# Redesigning an antibody Fv against a bacterial SgcJ/EcaC family oxidoreductase

## The starting design

The target is an SgcJ/EcaC family oxidoreductase from Bacteria, and the sequence shown may be one domain of it. The binder is an antibody Fv, made of a VH and a VL chain. Structures and outcomes here are all computed: each result is a predicted change in binding, not a measured one.

Target sequence: MSANTDLVDAFVEAWAAKDVERIMGFFAPDAVYTNMPIDPPNEGLEAIRKTIEGFVGMAQRIEFVVKHTTENANGVVMNERIDRFLVGDKWAEAPVMGVFEIEGGRIKAWRDYFDLAAFQASMA

Starting binder sequence: VH: QVQLVQSGAEVKKPGASVKVSCKASGFTFNSSLIHWVRQAPGQRLEWMGWILILLGVTIYDAKFQGRVTITRDTSASTAYMELSSLRSEDTAVYYCARLGKDTNGLDVWGQGTLVTVSS VL: DIVMTQSPDSLAVSLGERATINCKSSQSVYSSNQGVNFLAWYQQKPGQPPKLLIYWASTRASGVPDRFSGSGSGTDFTLTISSLQAEDVAVYYCKQSLSNPTFGGGTKVEIK

Predicted starting complex, target first:
């Protein structure tokens, strides 16, 4: 366990708590959060907050089920997850691969790689 | 106040397409699920599909698969429904409606948009 | 698709009397995972969009008068208006949302 993997684990827990202010506290002021299938990237805290509020607001419950976590020699954390959102009393879910670039104990860049069609199929 | 305001009535010829807009105000659009439902004269309500606004993910009823496209513009707080290859039986009032997060019911409805398909 | 069948097609009721509307689904709309029936009732007046009255079979939506009540579970559901008012003249629809939503055929309620 490293400081960077501990930070990402705490970040996942903040999402499970649906705590917008706690989630926002993990980001550097100039962070970029990208959902890779969705344009444009969320650059800076204002855009990031809008997207976080969107996810937290749409879901009754949020479960990021982490399967594997690794960190490279440069301190970049990567995790394999199933992201699950309870929406309108039904679970929507998809596999996600996350990449976290961390500077000074805060997330500088977060990229989530996933297929939007997987969410669509889970809701059908 | 919480509302959905739709674009005005349309008259179309068979084979054309129509795109109806649905502008949200008074609630967080980005967190919303928007349904599209139509009602032909004297007929029951018929569900067409829905969109999860944040992700742009859509589900369509099989009857409309291939002819309907539901989209959104989050910067304009607006959802759209486009129906192509129009036929006379597509003459109906088209509604957008928000799914209530805590109710699992359509708790906010647009005023409706009459689309008339005639030669 | 889950077929929703309403009865009667129309109903005439004297002011202040009870109106009873039935809705039957072709299969259960109960979710064991959520512990609720995915059944809602809507009121539609001429020239207006539908208005949500009841969700989860029996829970009144905000601002809906308490003369409206829903009951039933599984496949058989009832909307009751305990004392019909003039403003209750409308068509009433049930809807299931356990799967892709489907609506009943509607019940027109009129003053007798």
């Amino acid at each position: 366990m490293s400081a960077n993997t501990d930070l990402v684990d705490a970040f996942v827990e903040a999402w499970a708590a649906k705590d917008v202010e706690r989630i926002m506290g993990f980001f550097a002021p100039d962070a970029v959060y990208t959902n890779m299938p969705i344009d444009p990237p969320n650059e800076g805290l204002e855009a990031i907050r809008k997207t976080i509020e969107g996810f937290v607001g749409m879901a009754q419950r949020i479960e990021f089920v982490v399967k594997h976590t690794t960190e490279n020699a440069n301190g970049v954390v990567m995790n394999e997850r199933i992201d699950r959102f309870l929406v309108g009393d039904k679970w929507a879910e998809a596999p996600v691969m996350g990449v976290f670039e961390i500077e000074g104990g805060r997330i500088k860049a977060w990229r989530d790689y996933f297929d939007l069609a997987a969410f669509q199929a889970s809701m059908a | 106040q919480v509302q959905l305001v739709q674009s005005g009535a349309e008259v179309k010829k068979p084979g054309a397409s129509v795109k109806v807009s649905c502008k949200a105000s008074g609630f967080t659009f980005n967190s919303s699920l928007i349904h599209w439902v139509r009602q032909a004269p004297g007929q029951r309500l018929e569900w067409m599909g829905w969109i999860l606004i944040l992700l742009g993910v859509t589900i369509y009823d099989a009857k409309f698969q291939g002819r309907v496209t539901i989209t959104r513009d989050t910067s304009a707080s607006t959802a759209y429904m486009e129906l192509s290859s129009l036929r006379s039986e597509d003459t109906a009032v088209y509604y957008c409606a928000r799914l209530g997060k805590d109710t699992n019911g359509l708790d906010v409805w647009g005023q409706g948009t009459l689309v008339t398909v005639s030669s | 698709d889950i077929v929703m069948t309403q009865s009667p097609d129309s109903l005439a009721v004297s002011l202040g009397e009870r109106a009873t509307i039935n809705c039957k689904s072709s299969q259960s709309v109960y979710s064991s995972n959520q512990g609720v029936n995915f059944l809602a009732w809507y009121q539609q007046k001429p020239g207006q969009p539908p208005k949500l009255l009841i969700y989860w079979a029996s829970t009144r939506a905000s601002g809906v008068p308490d003369r409206f009540s829903g009951s039933g579970s599984g496949t058989d559901f009832t909307l009751t208006i305990s004392s019909l008012q003039a403003e209750d003249v409308a068509v009433y629809y049930c809807k299931q949302s356990l799967s892709n939503p489907t609506f009943g055929g509607g019940t027109k309620v009129e003053i007798k």

Residues are numbered sequentially along each chain shown, not by an antibody scheme.

In the starting model, the second VH loop lays nonpolar side chains on target helices. VH Leu54 meets target Gly54, Phe55 and Met58, while VH Leu55 meets target Phe55, Leu116 and Phe119. VH Ser31 hydrogen-bonds to the backbone of target Glu53 and Gly54. VH Lys101 reaches the backbone of target Gly57, though it sits near the like-charged target Lys18. The VL gathers around target Asp89, with Gln34, Phe38 and Trp56 all in contact.

## Trial 1: VH Leu33 to histidine, VH Leu55 to serine, VL Ser97 to phenylalanine

Histidine in place of VH Leu33, serine in place of VH Leu55 and phenylalanine in place of VL Ser97 / the target: predicted strongly unfavorable. The parent sequence stays. VH Leu55 covers target Phe55, Leu116 and Phe119, whereas VH Leu33 only grazes target Val87 and VL Ser97 bonds to target Lys90 through its backbone. The model finds no reliable placement for the variant, so new contacts can't be read. Small, polar serine is probably a poor replacement on that nonpolar patch, but the three mutations aren't separated.

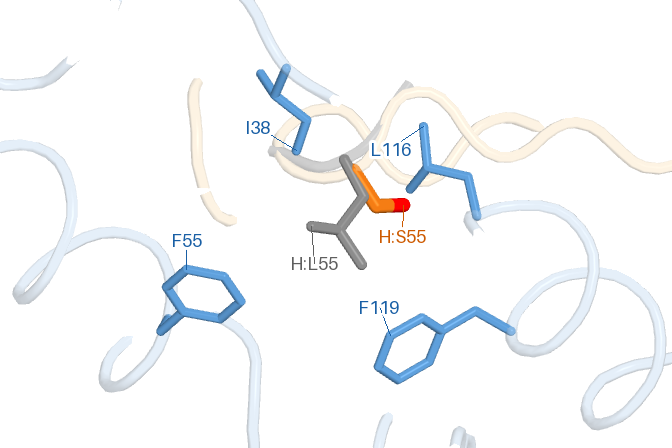
Serine in place of VH Leu55, near target Ile38, Phe55, Leu116 and Phe119, with the variant laid onto the earlier pose; old side chain gray, new one orange, target residues blue. Each close-up shows one of several predicted models, with close polar atoms joined by dashes; the text follows the consensus of the predictions, so the two can differ.

## Trial 2: VH Ser31 to tyrosine, VH Val57 to isoleucine, VH Asn104 to glutamine

From what the model says, tyrosine in place of VH Ser31, isoleucine in place of VH Val57 and glutamine in place of VH Asn104 likely diminish binding by a wide margin. The parent sequence stays. Tyr31 hydrogen-bonds to target Glu53 and lies on Lys50 and Gly54, but Ser31's contacts with Gly57 and Met58 go. Ile57 gains neighbors, while Gln104 gives up Asn104's contact with target Asp89. A bulky ring may crowd the glycine-lined helix; the shared trial leaves that open.

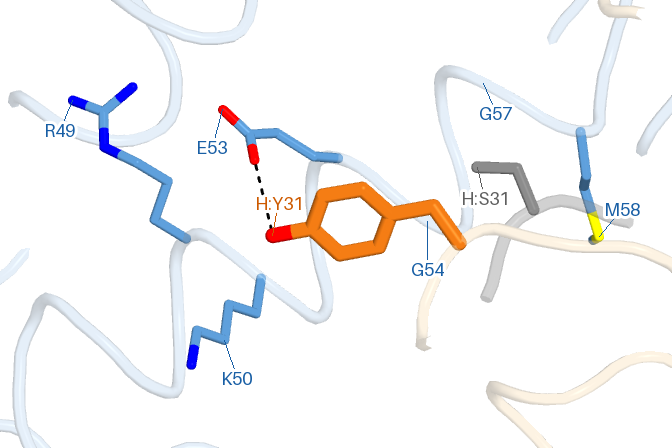
Tyrosine in place of VH Ser31, with target Lys50, Glu53, Gly54, Gly57 and Met58 among the residues drawn.

## Trial 3: VL Gln34 to leucine

Following leucine in place of VL Gln34, the target is predicted to be bound worse than by the parent sequence, which therefore stays. Gln34 rests against target Asp89; Leu34 rests against target Gln60 instead. VL Ser31 picks up a hydrogen bond to Asp89, yet across the interface VH Ser31 loses its bonds to the backbone of target Glu53 and Gly54. Beside a charged residue, a nonpolar side chain is plausibly a weaker partner than a polar one.

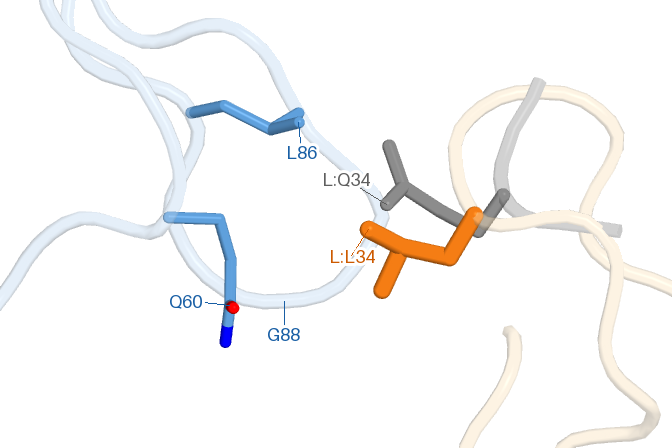
Leucine in place of VL Gln34, near target Gln60, Leu86 and Gly88, with the old binder laid onto the new pose.

## Trial 4: VH Leu54 to valine

Valine in place of VH Leu54 / the target: predicted favorable. The mutation is carried forward into a new parent sequence. Val54 keeps Leu54's contacts with target Gly54, Phe55 and Met58 and adds Thr51. VH Asn30 now hydrogen-bonds to the backbone of target Lys50, although VH Ser31 loses its two backbone bonds. The mutation stands alone, so the gain belongs to it; a nonpolar side chain branched close to the backbone may suit this patch.

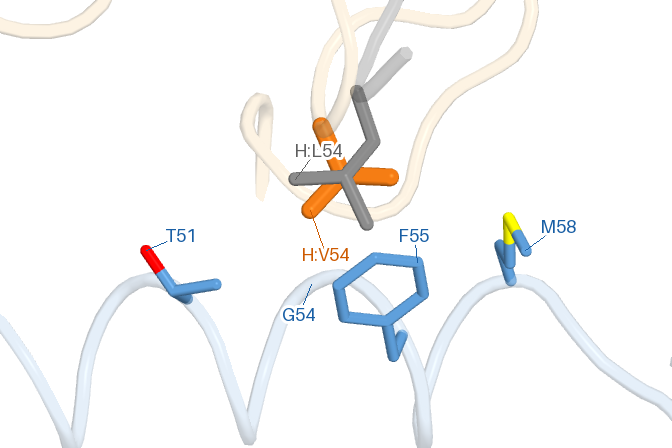
Valine in place of VH Leu54, near target Thr51, Gly54, Phe55 and Met58.

## Trial 5: VH Asn30 to alanine, VH Ser31 to glycine, VH Thr103 to aspartate

From what the model says, alanine in place of VH Asn30, glycine in place of VH Ser31 and aspartate in place of VH Thr103 likely diminish binding. The parent sequence stays. Asn30's bond to the backbone of target Lys50 disappears, as alanine's side chain can't form one. Gly31 keeps only a backbone-to-backbone bond with target Gly54, and residue 103 hardly touches the target either way. The whole pose also shifts, so the lost Asn30 bond is only a likely contributor.

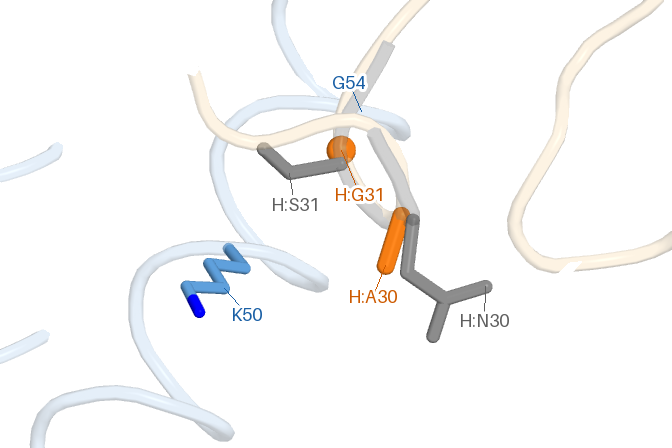
Glycine in place of VH Ser31 and alanine in place of VH Asn30, near target Lys50 and Gly54, with the old binder laid onto the new pose.

## Trial 6: VH Ser31 to tryptophan, VH Val54 to serine, VL Phe38 to asparagine

Following tryptophan in place of VH Ser31, serine in place of VH Val54 and asparagine in place of VL Phe38, the target is predicted to be bound far worse than by the parent sequence, which stays. In the parent, Ser31 sits on target Gly54, Gly57 and Met58, Val54 on the neighboring helix surface, and Phe38 on Asp89 and Lys90. The variant's placement is too uncertain to compare. Polar serine probably suits the ground around target Phe55 and Met58 less well than valine, but the blame can't be divided.

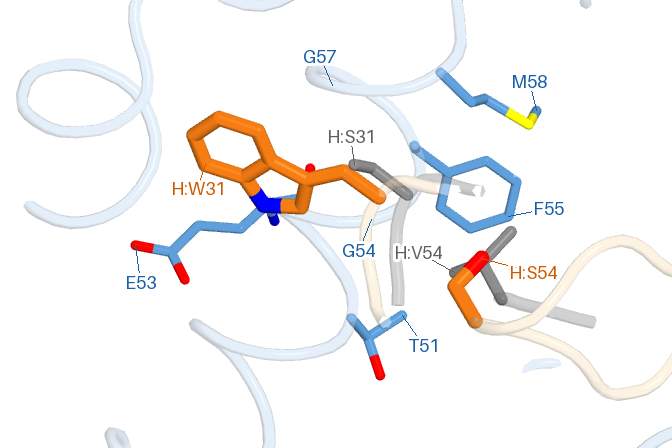
Tryptophan in place of VH Ser31 and serine in place of VH Val54, with target Thr51, Gly54, Phe55, Gly57 and Met58 among the residues drawn.

## Trial 7: VH Lys101 to valine

Valine in place of VH Lys101 / the target: predicted strongly unfavorable. The parent sequence stays. Lys101 uses its side chain to bond to the backbone of target Gly57, and its own backbone to bond to target Gln60. Val101 does neither and only skims the surface. Contacts elsewhere weaken too, including VL Gln34 against target Asp89. Here the mutation is isolated, and the likely reason is that valine has no polar group to replace lysine's.

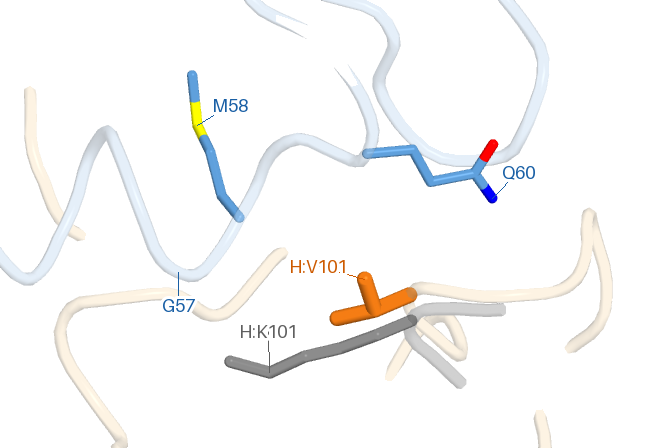
Valine in place of VH Lys101, near target Gly57, Met58 and Gln60.

## Trial 8: VH Val54 to isoleucine, VH Leu99 to glutamine, VL Ala57 to glycine

From what the model says, isoleucine in place of VH Val54, glutamine in place of VH Leu99 and glycine in place of VL Ala57 likely enhance binding. All three are carried forward. Ile54 stays on target Gly54, Phe55 and Met58, while Gln99 and Gly57 hold no steady contact with the target. VL Ser31 gains a hydrogen bond to target Asp89, and VL Asn33 settles on Leu86. Isoleucine keeps valine's branching and adds nonpolar surface, which may help, but its share isn't isolated.

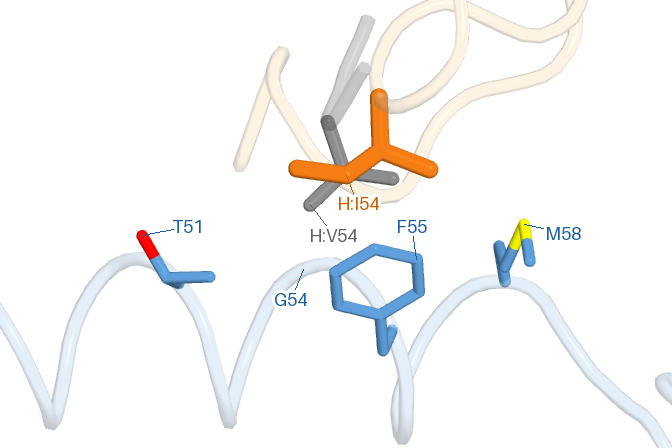
Isoleucine in place of VH Val54, near target Thr51, Gly54, Phe55 and Met58.

## Trial 9: VH Thr28 to isoleucine, VH Lys101 to valine, VL Phe38 to leucine

Following isoleucine in place of VH Thr28, valine in place of VH Lys101 and leucine in place of VL Phe38, the target is predicted to be bound worse than by the parent sequence, which stays. Val101 removes the like charge near target Lys18 and rests on Gln60, but the backbone bond to Gln60 is lost. Leu38 keeps Asp89 and drops Gly88; residue 28 has no steady contact before or after. Relief from the charge clash apparently doesn't make up for whatever is lost, though the culprit is unresolved.

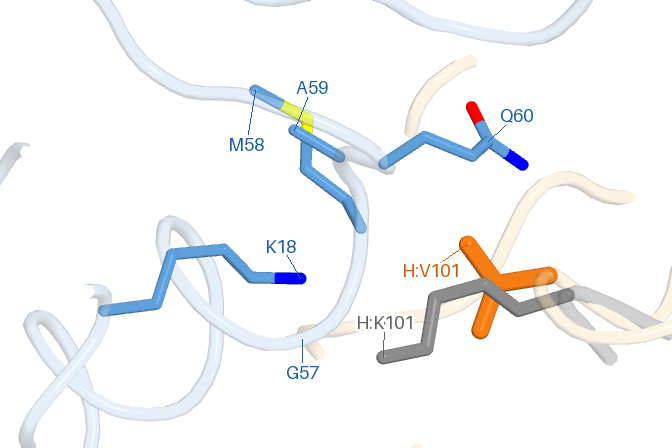
Valine in place of VH Lys101, with target Lys18, Gly57, Met58 and Gln60 among the residues drawn.

## Trial 10: VH Thr28 to isoleucine, VH Ser31 to alanine, VH Gly105 to alanine

Isoleucine in place of VH Thr28, alanine in place of VH Ser31 and alanine in place of VH Gly105 / the target: predicted favorable. All three join the parent sequence. Ala31 rests on target Gly54 and Gly57 just as Ser31 does, and residues 28 and 105 have no steady contact in either model. The contacts therefore don't explain the gain, and no single mutation can claim it. They show only that a small nonpolar side chain is tolerated beside these glycines.

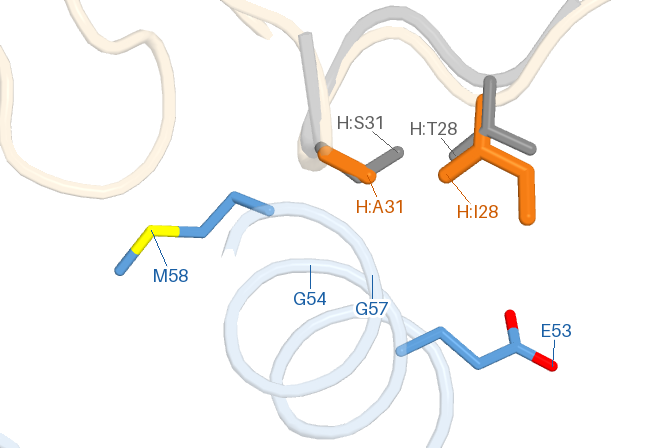
Alanine in place of VH Ser31 and isoleucine in place of VH Thr28, near target Glu53, Gly54, Gly57 and Met58.

## Trial 11: VH Ala31 to leucine, VH Ile54 to valine, VL Leu98 to phenylalanine

From what the model says, leucine in place of VH Ala31, valine in place of VH Ile54 and phenylalanine in place of VL Leu98 likely diminish binding by a wide margin. The parent sequence stays. Its Ala31 lies on target Gly54 and Gly57, its Ile54 on Thr51, Gly54, Phe55 and Met58, and its Leu98 on Asp89. No trustworthy pose emerges for the variant. Larger side chains at VH 31 and VL 98 may crowd the interface, but the trial can't tell them apart.

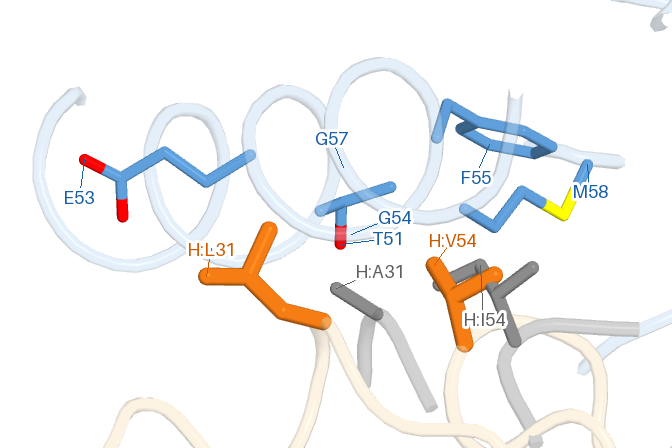
Valine in place of VH Ile54 and leucine in place of VH Ala31, with target Thr51, Gly54, Phe55, Gly57 and Met58 among the residues drawn.

## Trial 12: VH Ile54 to arginine, VH Asn104 to serine, VL Ser31 to phenylalanine

Following arginine in place of VH Ile54, serine in place of VH Asn104 and phenylalanine in place of VL Ser31, the target is predicted to be bound far worse than by the parent sequence, which stays. Ile54 offers a nonpolar face to target Phe55 and Met58, and VL Ser31 hydrogen-bonds to Asp89; Asn104 makes only slight contact. The variant's position is unclear. A charged arginine is likely out of place at that nonpolar spot, and phenylalanine can't supply serine's side-chain bond, but either could matter more.

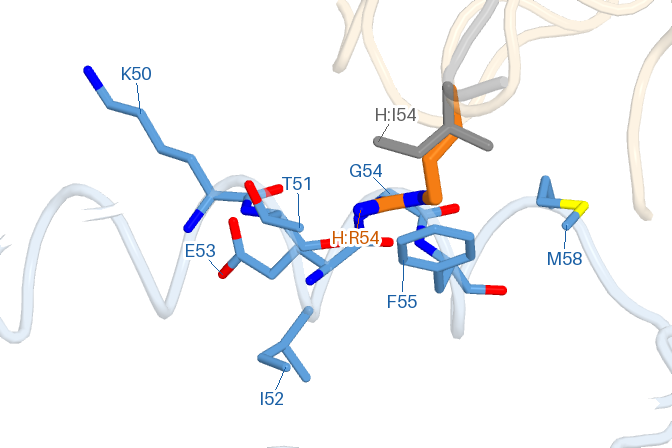
Arginine in place of VH Ile54, with target Lys50, Thr51, Gly54, Phe55 and Met58 among the residues drawn and the variant laid onto the earlier pose.

## Trial 13: VH Ile59 to leucine

Leucine in place of VH Ile59 / the target: predicted to have about no effect. The parent sequence stays. Ile59 sits on target Met123 and Ala124; Leu59 touches both more lightly, and the backbone bond from VH Lys101 to target Gln60 drops out. The two side chains are alike in size and polarity, which may be why so little changes.

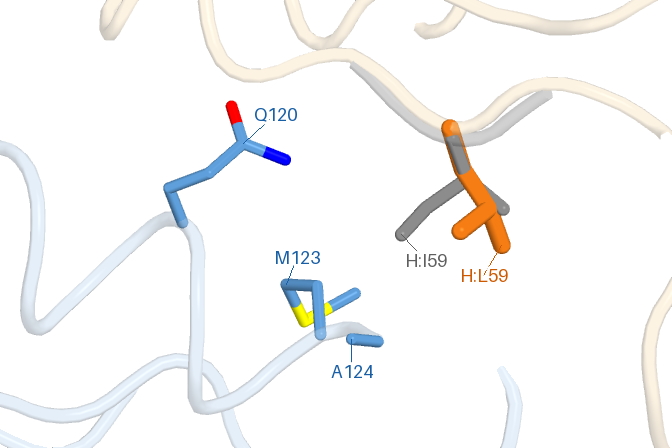
Leucine in place of VH Ile59, near target Gln120, Met123 and Ala124.

## Trial 14: VH Ala31 to leucine, VH Leu55 to aspartate, VL Ser31 to tyrosine

From what the model says, leucine in place of VH Ala31, aspartate in place of VH Leu55 and tyrosine in place of VL Ser31 likely diminish binding by a wide margin. The parent sequence stays. Leu55 fills the nonpolar patch of target Phe55, Leu116 and Phe119, and VL Ser31 bonds to Asp89. With no dependable pose, the new contacts are unknown. A negative charge on that patch is a likely fault, though not an isolated one.

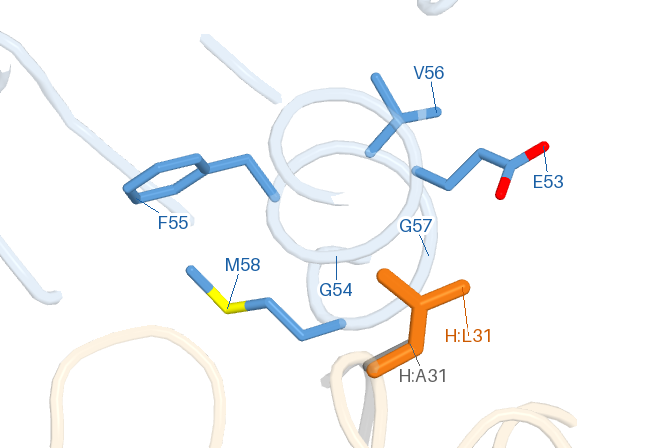
Leucine in place of VH Ala31, with target Glu53, Gly54, Gly57 and Met58 among the residues drawn and the variant laid onto the earlier pose.

## Trial 15: VH Ala31 to phenylalanine, VH Ile54 to leucine, VH Asn104 to histidine

Following phenylalanine in place of VH Ala31, leucine in place of VH Ile54 and histidine in place of VH Asn104, the target is predicted to be bound far worse than by the parent sequence, which stays. Ala31 and Ile54 both lie on the helix around target Gly54, while Asn104 just brushes Gln60 and Gly88. The model can't place the variant with confidence. Phenylalanine's bulk beside the glycines is a plausible cause, but the other two mutations remain possible contributors.

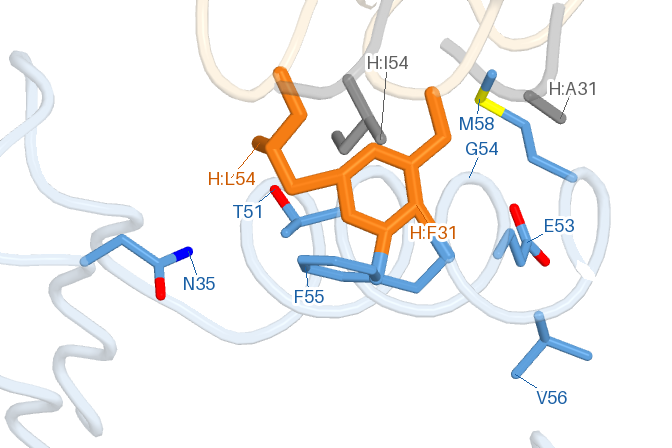
Leucine in place of VH Ile54 and phenylalanine in place of VH Ala31, with target Thr51, Gly54, Phe55 and Met58 among the residues drawn.

## Trial 16: VH Ile54 to tyrosine

Tyrosine in place of VH Ile54 / the target: predicted strongly unfavorable. The parent sequence stays. Tyr54 hydrogen-bonds to target Asn35 and leans on Ile38 and Phe55, but Ile54's contacts with Thr51, Gly54 and Met58 are gone. The pose shifts, costing VH Ala31 its contact with Gly57 and VH Ile59 its contact with Ala124. This mutation is alone, so the drop is its own; a large aromatic ring probably doesn't fit where isoleucine does.

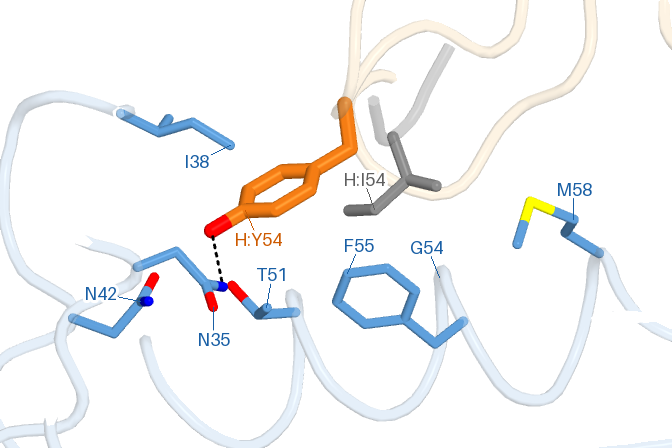
Tyrosine in place of VH Ile54, with target Asn35, Ile38, Thr51, Phe55 and Met58 among the residues drawn.

## The best design

The best design is the parent sequence that emerges from trial 10. Relative to the start, its VH carries Ile28, Ala31, Ile54, Gln99 and Ala105, and its VL carries Gly57. It is predicted to bind far better than the starting design, with a confidently modelled interface.

Final binder sequence: VH: QVQLVQSGAEVKKPGASVKVSCKASGFIFNASLIHWVRQAPGQRLEWMGWILIILGVTIYDAKFQGRVTITRDTSASTAYMELSSLRSEDTAVYYCARQGKDTNALDVWGQGTLVTVSS VL: DIVMTQSPDSLAVSLGERATINCKSSQSVYSSNQGVNFLAWYQQKPGQPPKLLIYWGSTRASGVPDRFSGSGSGTDFTLTISSLQAEDVAVYYCKQSLSNPTFGGGTKVEIK

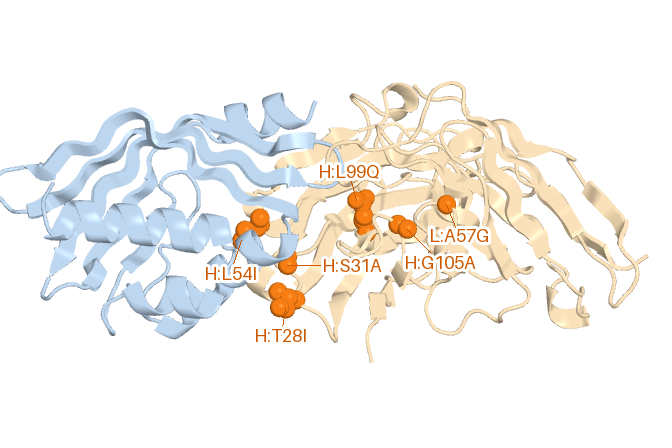
The whole final complex, with the target pale blue, the binder pale orange and the side chains that differ from the start shown as orange spheres.

## What this target wants from a binder

The predictions favor a nonpolar second VH loop against the target's helices. VH 54 is the best-tested position: valine improves on leucine by itself, isoleucine does well in company, and tyrosine alone fares badly. Serine and arginine appear only in losing combinations, so avoiding polar or charged groups there is sensible but less certain. VH Leu55 covers target Phe55, Leu116 and Phe119, and both trials that replace it, with serine or aspartate, lose heavily alongside other mutations. VH 59 accepts isoleucine or leucine about equally.

At VH 31, beside target Gly54 and Gly57, the predictions favor something small. Serine and alanine both appear in improved designs, while tyrosine, tryptophan, leucine and phenylalanine occur only in far weaker ones, always with partners. Glycine also loses in company, so smaller still isn't clearly better.

VH Lys101 is worth keeping despite target Lys18 nearby: valine alone is strongly unfavorable, and it loses again in a combination. Around target Asp89, the VL seems to need polar side chains: Gln34 outperforms leucine in a direct comparison, and Ser31 and Asn33 hydrogen-bond to Asp89 in the final model. Large aromatics at VL 31 are best avoided, with the caution that they are tested only in combinations.